# Substitutions in an antibody Fv against a Streptomyces acyl carrier protein

The binder, an antibody Fv, covers a mostly helical face of a Streptomyces acyl carrier protein, where exposed leucine, methionine and valine side chains lie among acidic residues and several arginines.

Target sequence: MTRTDILRVVRTAVGEVLGVAPEAVGETDDLVDTHNVDSLELMEIGVRVERALGVRVEVERVREMRTPADVVAYLRTLTPSGTPEEVTG

Starting Fv: VH: EVQLVESGAEVKKPGASVKVSCKASGYTFTKYYIHWVRQAPGQRLEWMGWINPNRGTTKYSQKFQDRVTITRDTSASTAYMELSSLRSEDTAIYYCARNHQEIDFVGGTFSIALLDYWGQGTLVTVSS VL: QSALTQPASVSGSPGQSITISCTGTSSNVGRFNFVSWFQQHPGKAPKLMLYDVSNRPSGVSSRFSGSKSGNTASLTISGLQAEDEADYYCSSFDIDRGLVFGGGTKLTVL

Computed backbone of the complex, before any changes:
């Protein structure tokens, strides 16, 4: 999966937990400071991402992360990258 | 004094719906999750779902997701659980329970396991 | 079908210690430390006795303790008293199912 694919999964998971469109979730938004995500919500984001990607996610590690970009970087260590990242605008 | 007071017992026919209320007092309603858990006579506890009362977002058990809707009214400090397409096996006591998930701490203590206060339970009987 | 397996019953005499087991899987008890124990007397709502494996809420006696090893959590009640006679349920968080409960254990104090 590409970085763009993984980011889309992460933004969808965050949006579902927060009850907002994925487009409202900035890649560099501090999930705690900007979106007031609590620790249970961070765990739920981790669970949703694990289900969507079919890989084991250490949800305790996701709870320590602050931005969707941080989560994507972690997830890329768990999934093989097969294609160059697409630039999306 | 934290309290969760549920609505009264109900008798329903198969195919009907039921909506149970859970009025919270003694704490800031929007800072704690509410879970719904049922218990059929002589049987185990069974988790149905939760709601974040601040956001209104929910998570449902796979078993119930097609029939359960959990909502809240923040101005009334009340959560609701509606179960549709009732069957005789839905006869149970329905509990609401508070989840201690106050947000105030960095690295903070939270636990989905921390169901510290429970409503008194609402008996729903489904019979022909 | 309980996702968590508990013995159906246990018994002990006043003053003794007993242990109730709660066996799950690597997707719940083995994955997270979100294990709780609830006491339920007949006709009453469940009461939280332990959370996060071993933490006691305020007002719960230190006679109640908890531990976990692998996929099995344990509740130990020392110094058994008549009022400890009740049903006991464990719960855990499951990655696929959300919150899950054990089938319950009836404790008899003889």
């Amino acid at each position: 999966m590409t970085r763009t694919d993984i980011l889309r999964v992460v933004r969808t998971a965050v949006g579902e937990v927060l009850g907002v469109a994925p487009e409202a979730v900035g890649e560099t938004d501090d999930l705690v400071d900007t979106h007031n995500v609590d620790s249970l919500e961070l765990m739920e984001i981790g669970v949703r991402v694990e289900r969507a990607l079919g890989v084991r996610v250490e949800v305790e590690r996701v709870r320590e992360m602050r931005t969707p970009a941080d989560v994507v970087a972690y997830l890329r260590t768990l999934t093989p990258s097969g294609t160059p990242e697409e630039v999306t605008g | 004094e934290v309290q969760l007071v549920e609505s009264g017992a109900e008798v329903k026919k198969p195919g009907a719906s039921v909506k149970v209320s859970c009025k919270a007092s003694g704490y800031t309603f929007t800072k704690y999750y509410i879970h719904w858990v049922r218990q059929a006579p002589g049987q185990r506890l069974e988790w149905m779902g939760w709601i974040n009362p601040n956001r209104g977002t929910t998570k449902y058990s796979q078993k119930f997701q097609d029939r359960v809707t959990i909502t809240r009214d923040t101005s009334a400090s009340t959560a609701y659980m509606e179960l549709s397409s009732l069957r005789s096996e839905d006869t149970a006591i329905y509990y609401c329970a508070r989840n201690h998930q106050e947000i105030d701490f960095v690295g903070g203590t939270f636990s989905i396991a921390l169901l510290d206060y429970w409503g008194q339970g609402t008996l729903v009987t489904v019979s022909s | 079908q309980s996702a968590l397996t508990q013995p159906a019953s246990v018994s002990g005499s006043p003053g003794q210690s007993i242990t109730i087991s709660c066996t799950g899987t690597s997707s719940n008890v083995g994955r997270f430390n979100f294990v709780s124990w609830f006491q339920q007397h007949p006709g009453k709502a469940p009461k939280l006795m332990l959370y996060d494996v071993s933490n006691r809420p305020s007002g719960v006696s230190s006679r109640f303790s908890g531990s976990k090893s692998g996929n099995t959590a344990s509740l130990t009640i020392s110094g058994l008293q008549a009022e400890d006679e009740a049903d006991y349920y464990c719960s855990s968080f499951d990655i696929d199912r959300g919150l899950v409960f054990g089938g319950g254990t009836k404790l008899t104090v003889l």

All structures are computed, and each binding change reflects how a prediction model rates that variant's interface, with nothing measured. Numbering runs sequentially along each chain. Binder residues are marked heavy or light, and all others belong to the target.

At the start, heavy Tyr33 lies against Asp38 and Leu40, while heavy Arg55 and heavy Lys59 pair with Glu41 and Glu44. CDR-H3 reaches across Ser39, Leu40 and Met43. The light chain covers Met43, Val47, Val59 and their charged neighbours. Each trial modifies the working design, meaning the best so far, and is compared with it.

## Trial 1: heavy Y33S

For heavy Y33S, the predicted outcome is a loss of affinity. In CDR-H1, heavy Tyr33 hydrogen-bonds to Asp38 and rests against it and Leu40. Serine only grazes them, probably because its hydroxyl sits on too short a side chain. The starting design stays.

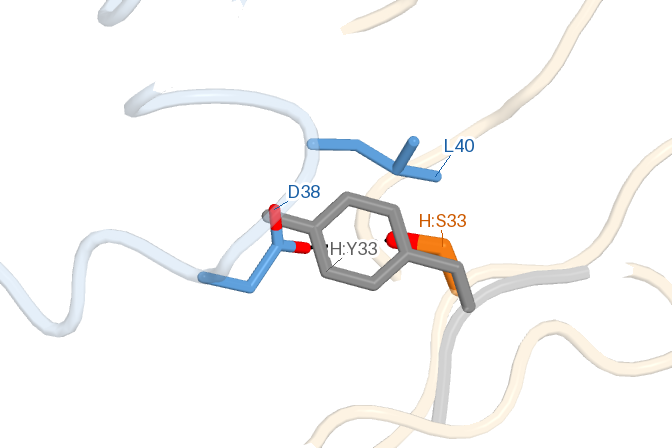
Heavy Y33S near Asp38 and Leu40, with the old binder overlaid on the new pose, the old side chain gray, the new one orange and target residues blue. Each close-up shows one of several predicted models, with close polar atoms joined by dashes; only those that persist from model to model count as bonds in the text.

## Trial 2: heavy Y33R/F110L

After heavy Y33R/F110L, the binder is expected to lose affinity. Heavy Arg33 forms salt bridges with Asp38 and Glu41 but lacks the tyrosine's packing against Asp38. In CDR-H3, heavy Leu110 keeps Ser39 and Arg63 while releasing Leu40, and the bridge from heavy Lys59 to Glu44 breaks. The new charge pairs apparently cannot cover these losses, and the variant is dropped.

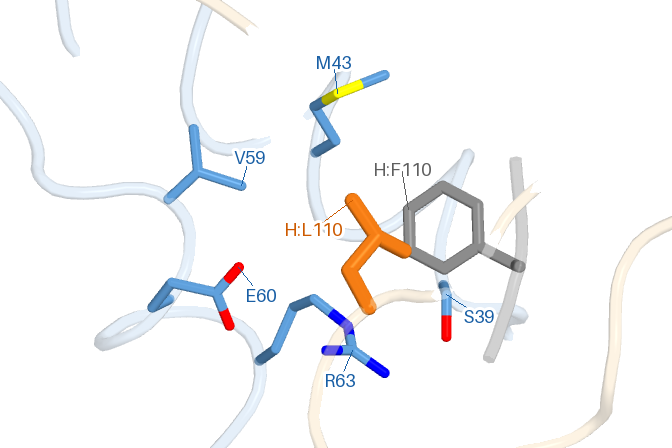
Heavy F110L among Ser39, Met43, Val59, Glu60 and Arg63, with the old binder overlaid on the new pose.

## Trial 3: heavy Y33D/light I95V

The heavy Y33D/light I95V variant gives lower predicted affinity. Heavy Asp33 replaces the hydrogen bond to Asp38 with a nearby like charge. In CDR-L3, light Val95 gives up the isoleucine's packing against Val47 and Glu50 and its backbone hydrogen bond to Arg51. Repulsion and lost contact may both contribute, and neither substitution is kept.

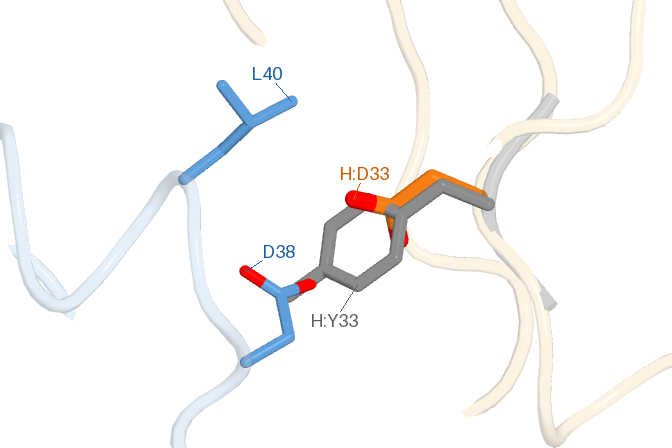
Heavy Y33D near Asp38 and Leu40, with the old binder overlaid on the new pose.

## Trial 4: light F34Y

Introduced into the working design, light F34Y produces a gain in modelled binding. The CDR-L1 phenylalanine touches Met43. Tyrosine preserves that contact, leans on Glu60 and hydrogen-bonds to Glu60 and Arg63. A ring with a polar tip seems well suited to this boundary between nonpolar and charged surface, even though light Ile95 loses contacts. The substitution is carried forward.

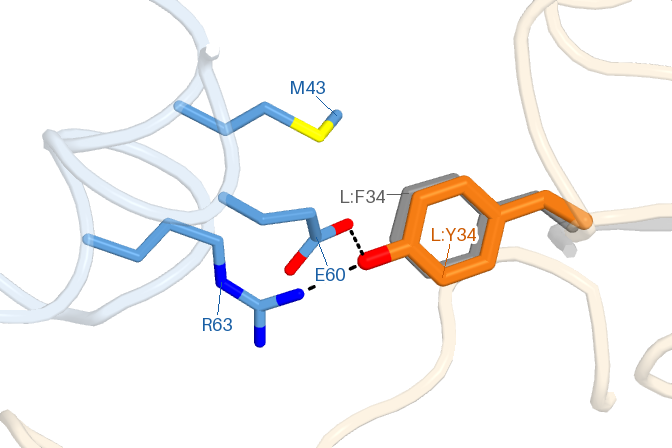
Light F34Y with Met43, Glu60 and Arg63.

## Trial 5: heavy F110D/A113F

The computed binding verdict on heavy F110D/A113F is an improvement. Heavy Asp110 exchanges packing against Leu40 for a hydrogen bond to Ser39, retaining its backbone bond to Arg63. Further along CDR-H3, heavy Phe113 reaches Leu40 and Met43, where alanine has no stable contact. The polar bond, the added nonpolar cover or both could be responsible. The pair joins the working design.

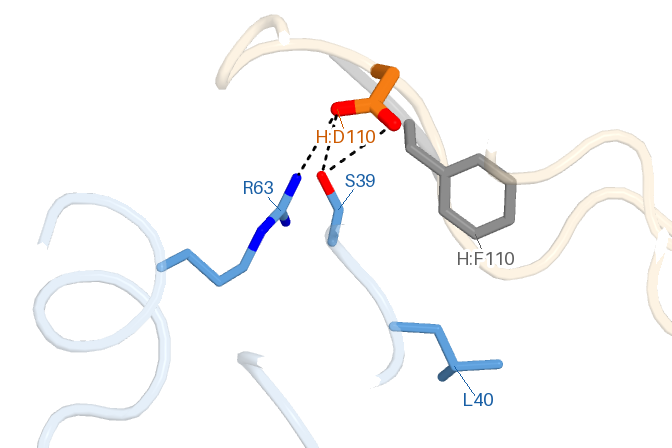
Heavy F110D with Ser39, Leu40 and Arg63.

## Trial 6: heavy Y33I/R55S

For heavy Y33I/R55S, the prediction is a large loss of affinity. In CDR-H2, heavy Arg55 forms a salt bridge with Glu41, lies against Leu18 and hydrogen-bonds to the backbone of His35 and Asn36. Serine does none of this. Heavy Ile33 holds Leu40 but loses Asp38, so polar anchoring probably suffers at both sites. Neither is kept.

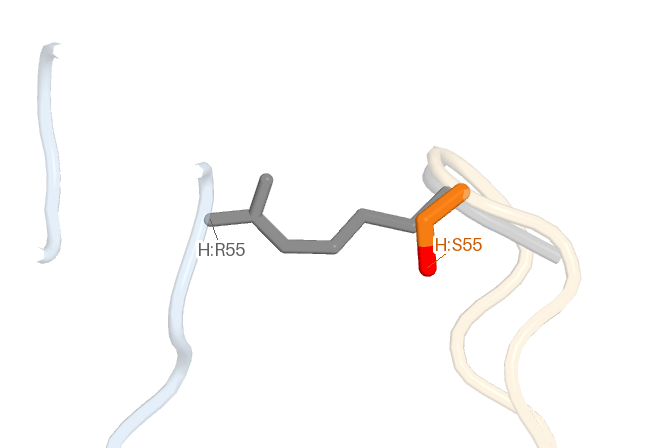
Heavy R55S, with the old binder overlaid on the new pose and no target residue close enough to draw.

## Trial 7: heavy G107R/light Y34F

After heavy G107R/light Y34F, affinity is expected to fall. Heavy Arg107 in CDR-H3 only skims the target, much as glycine does. Removing the hydroxyl of light Tyr34 removes its hydrogen bonds to Glu60 and Arg63. This reverses trial 4 and is the likelier cause. The working design stands.

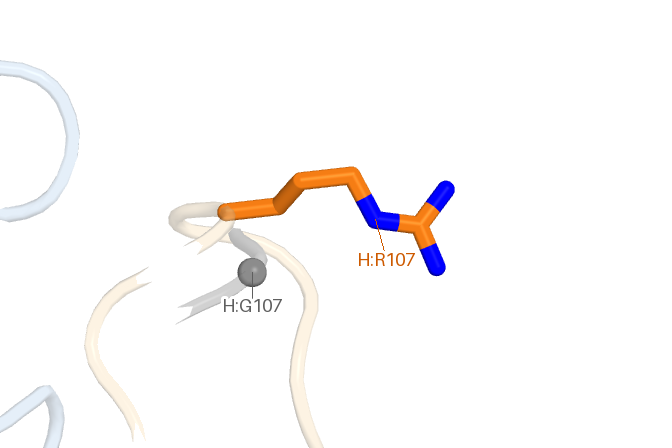
Heavy G107R, with no target residue close enough to draw.

## Trial 8: light F32W/D96E

The light F32W/D96E variant gives much lower predicted affinity and is dropped. In CDR-L1, light Trp32 adds Met43 to the phenylalanine's contact with Val59, while either acid at light position 96 merely brushes Arg51. These local contacts do not explain the loss. The larger ring might shift the fit, since heavy Trp50 and heavy Arg55 lose packing against Glu44 and Glu41, respectively.

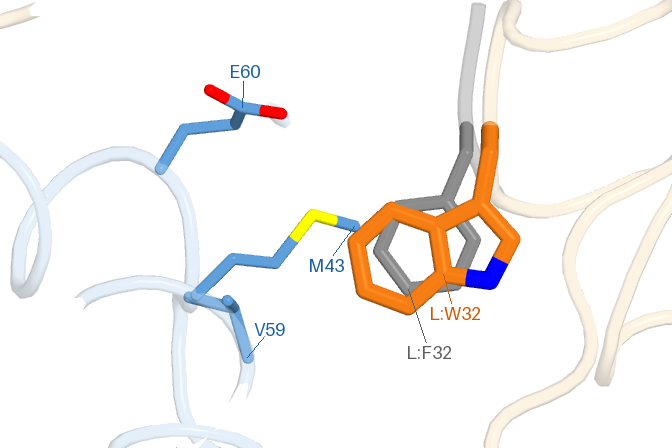
Light F32W with Met43, Val59 and Glu60.

## Trial 9: heavy R55N/light F32W

Introduced into the working design, heavy R55N/light F32W produces a large loss in modelled binding. Heavy Asn55, short and neutral, scarcely reaches Glu41 and loses the arginine's network. Light Trp32 spreads from Val59 onto Met43 and Val47, apparently without compensating. The tryptophan also appears in trial 8 and may share the blame. Both are set aside.

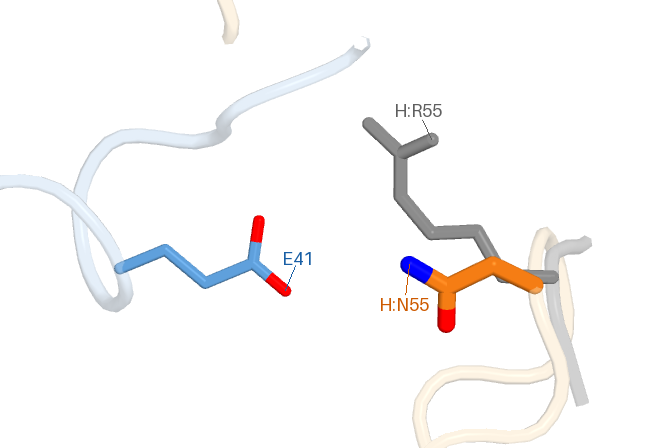
Heavy R55N near Glu41, with the old binder overlaid on the new pose.

## Trial 10: heavy R55T/I112K

The computed binding verdict on heavy R55T/I112K is much worse. Heavy Thr55 retains only glancing contact with Asn36 and Glu41. In CDR-H3, heavy Ile112 nestles among Ser39, Leu40, Met43 and Arg63, whereas lysine keeps only Leu40. Heavy Asp110 and light Tyr34 also lose their hydrogen bonds to Arg63, which the added positive charge may disturb. The pair is dropped.

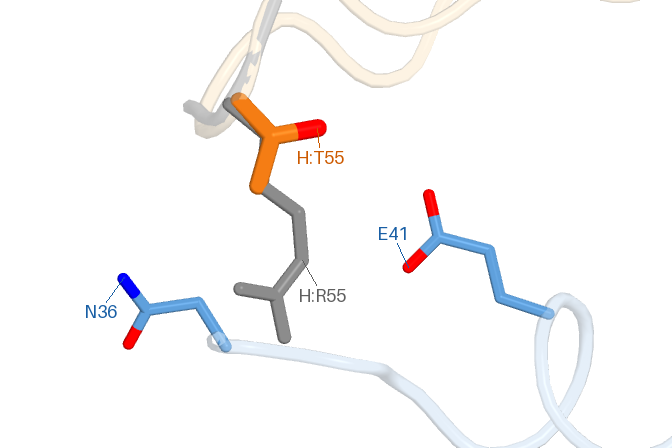
Heavy R55T near Asn36 and Glu41, with the old binder overlaid on the new pose.

## Trial 11: heavy E102D/light I95F

For heavy E102D/light I95F, the predicted outcome is essentially unchanged affinity. Shortening heavy Glu102 in CDR-H3 removes only a faint contact with Asp38. Light Phe95 preserves the Val47 contact and the backbone bond to Arg51 and adds Glu50, suggesting room for a larger nonpolar group. The working design stays as it is.

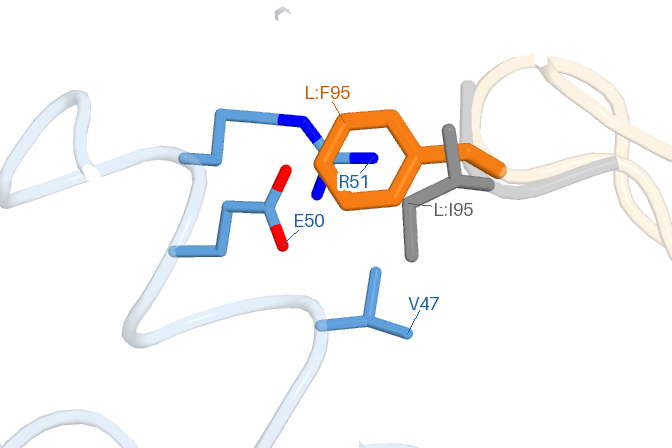
Light I95F with Val47, Glu50 and Arg51.

## Trial 12: heavy H100R/Q101L

After heavy H100R/Q101L, the binder is expected to gain affinity. Heavy Gln101 in CDR-H3 only grazes Asp38, Ser39 and Leu40, while leucine settles against Leu40, a plausible hydrophobic match. Heavy Asp104 also gains contact with Asn36, and light Tyr34 with Met43. Neither residue at heavy position 100 holds the target steadily, though an indirect contribution remains possible. Both substitutions are carried forward.

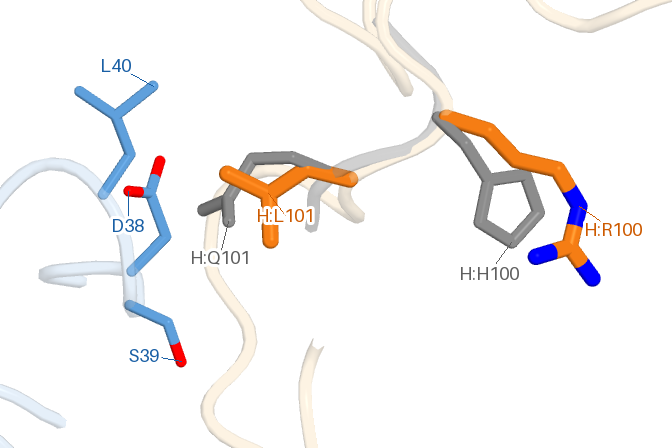
Heavy H100R/Q101L with Asp38, Ser39 and Leu40.

## Trial 13: heavy Y33R

Heavy Y33R, now tried alone, gives a large drop in predicted affinity. Arginine forms a salt bridge with Asp38 and touches Leu40, but the ring's packing against Asp38 disappears. Heavy Trp50, heavy Arg55 and heavy Leu101 lose packing too. Shape appears to matter more here than complementary charge, and tyrosine stays.

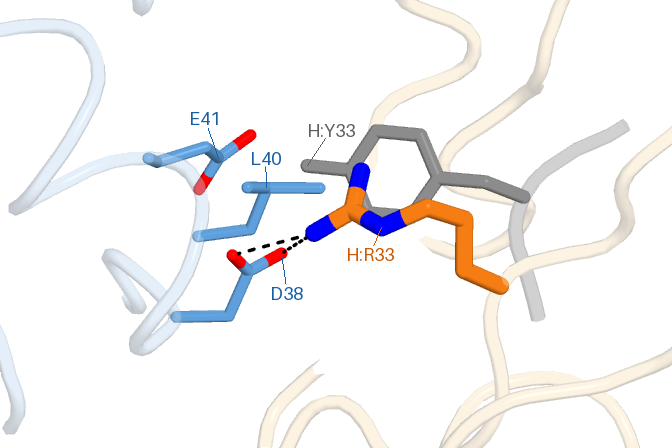
Heavy Y33R with Asp38, Leu40 and Glu41.

## Trial 14: heavy N99Y/light Y34D

Introduced into the working design, heavy N99Y/light Y34D sharply weakens modelled binding. Heavy Tyr99 in CDR-H3 turns a marginal contact with Leu40 into packing. Light Asp34 forms a salt bridge with Arg63 but abandons Met43 and Glu60. An acid may fit poorly near Glu60, or the new ring may crowd CDR-H3, where heavy Asp110 loses its bond to Ser39. Neither is kept.

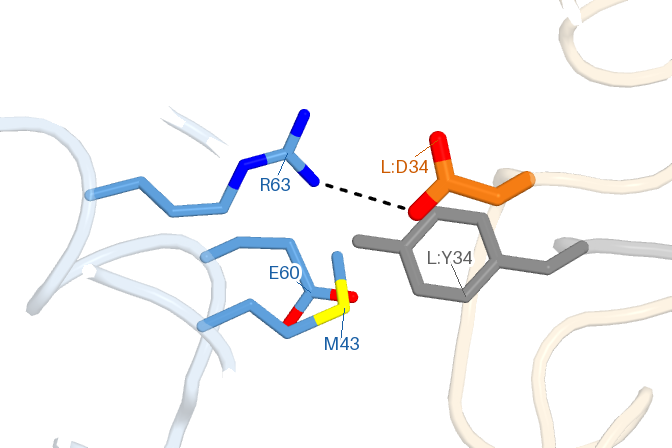
Light Y34D with Met43, Glu60 and Arg63.

## Trial 15: light N55P/D96S

The computed binding verdict on light N55P/D96S is about steady. Light position 55, in CDR-L2, has no lasting target contact before or after. Light Ser96 loses the aspartate's backbone hydrogen bond to Arg51, which suggests that this bond contributes little. The working design is unchanged.

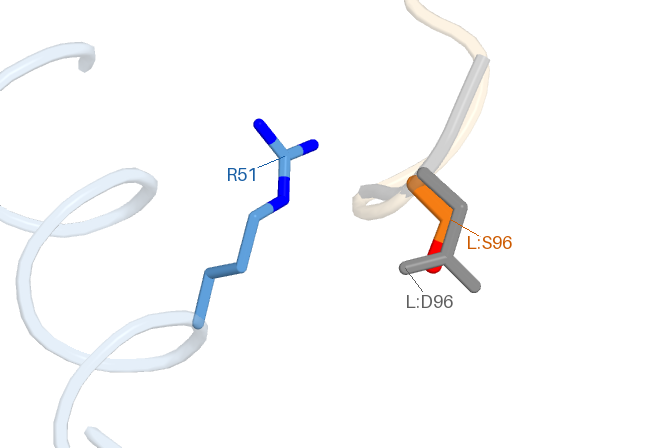
Light D96S beside Arg51.

## Trial 16: heavy Y33L

For heavy Y33L, the predicted outcome is a large loss of affinity. Leucine maintains contact with Leu40 but neither covers Asp38 nor hydrogen-bonds to it, and heavy Leu101 shifts from Leu40 to Asp38. Nonpolar bulk alone seems insufficient at this mixed site, and tyrosine again stays.

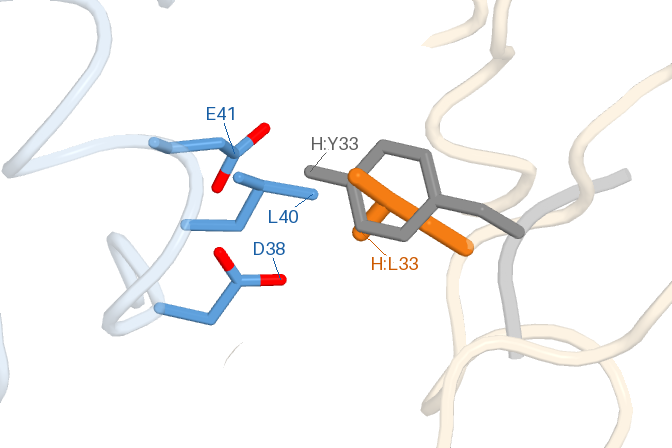
Heavy Y33L with Asp38, Leu40 and Glu41.

## Trial 17: heavy D104E

After heavy D104E, the binder is expected to roughly match the working design in affinity. Either acid at this CDR-H3 position rests against Asn36. The extra methylene appears to be tolerated, although heavy Asp110 loses its packing against Ser39. The substitution is not adopted.

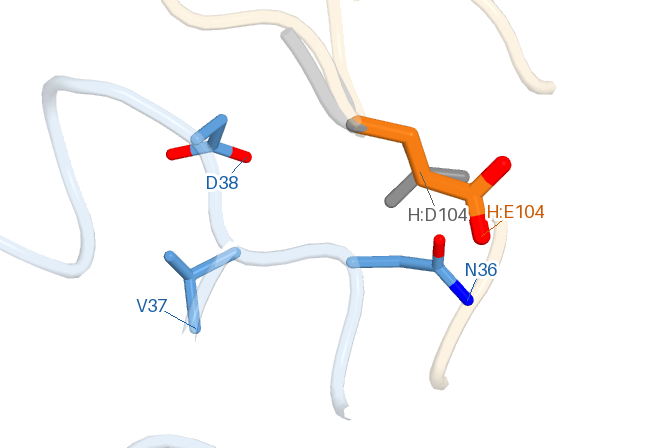
Heavy D104E with Asn36, Val37 and Asp38.

## Trial 18: heavy N99I/I112Y

The heavy N99I/I112Y variant gives far lower predicted affinity. Heavy Ile99 loses a faint contact with Leu40, and heavy Tyr112 keeps Ser39 and Leu40 but gives up Met43 and Arg63. Heavy Leu101, heavy Asp104 and heavy Asp110 also lose contacts, suggesting that one or both substitutions unsettle CDR-H3. The pair is dropped.

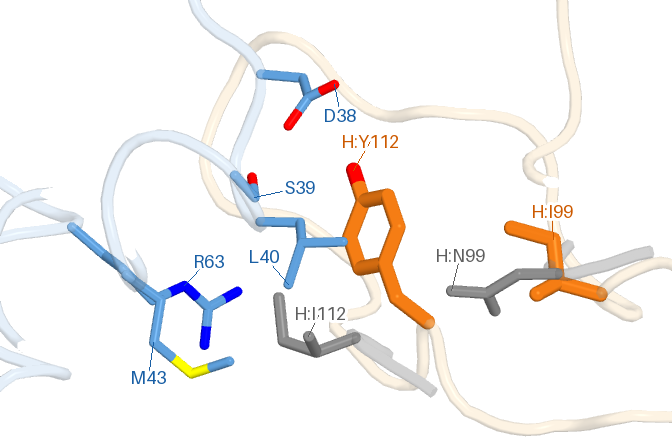
Heavy N99I/I112Y with Asp38, Ser39, Leu40, Met43 and Arg63.

## The design with heavy H100R/Q101L/F110D/A113F and light F34Y

The best design overall comes from trial 12 and includes the substitutions of trials 4 and 5. Its predicted binding is far better than that of the starting Fv, and its interface is modelled with confidence.

Final Fv: VH: EVQLVESGAEVKKPGASVKVSCKASGYTFTKYYIHWVRQAPGQRLEWMGWINPNRGTTKYSQKFQDRVTITRDTSASTAYMELSSLRSEDTAIYYCARNRLEIDFVGGTDSIFLLDYWGQGTLVTVSS VL: QSALTQPASVSGSPGQSITISCTGTSSNVGRFNYVSWFQQHPGKAPKLMLYDVSNRPSGVSSRFSGSKSGNTASLTISGLQAEDEADYYCSSFDIDRGLVFGGGTKLTVL

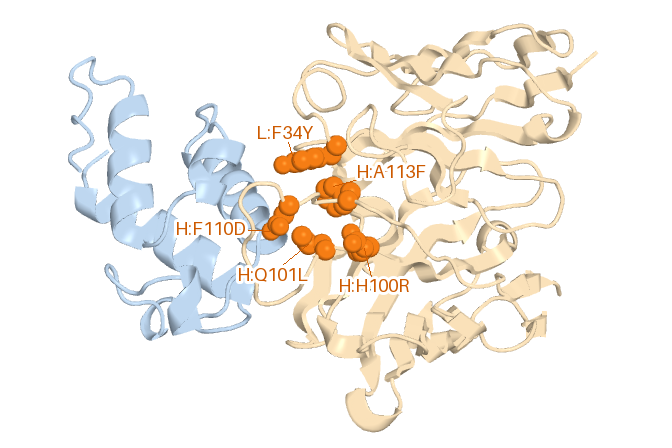
The whole final complex, with the target pale blue, the binder pale orange and side chains that differ from the start as orange spheres.

## What this target wants from a binder

The predictions favor tyrosine where nonpolar surface meets charge. Heavy Tyr33 spans Leu40 and Asp38, and light Tyr34 links Met43 with Glu60 and Arg63. Single substitutions support both choices. They also favor a long, positive hydrogen-bond donor in heavy Arg55, which reaches Glu41 and the backbone of His35 and Asn36. Every variant replacing it fares much worse, although each carries a second substitution.

Over Leu40 and Met43, the preferred cover is hydrophobic: heavy Leu101, heavy Ile112 and heavy Phe113, with heavy Asp110 bonding to Ser39 alongside. This evidence comes from paired substitutions, so individual shares remain uncertain. Heavy positions 102 and 104 and light positions 55 and 96 tolerate the replacements tried, and light position 95 accepts phenylalanine.

The predictions argue against small, aliphatic or charged residues at heavy position 33, short ones at heavy position 55, and loss of the hydroxyl-bearing ring at light position 34. Variants with lysine or tyrosine at heavy position 112, bulkier residues at heavy position 99 or tryptophan at light position 32 also fare poorly. On this surface, the models favor close packing combined with hydrogen bonds over a new salt bridge gained at their expense.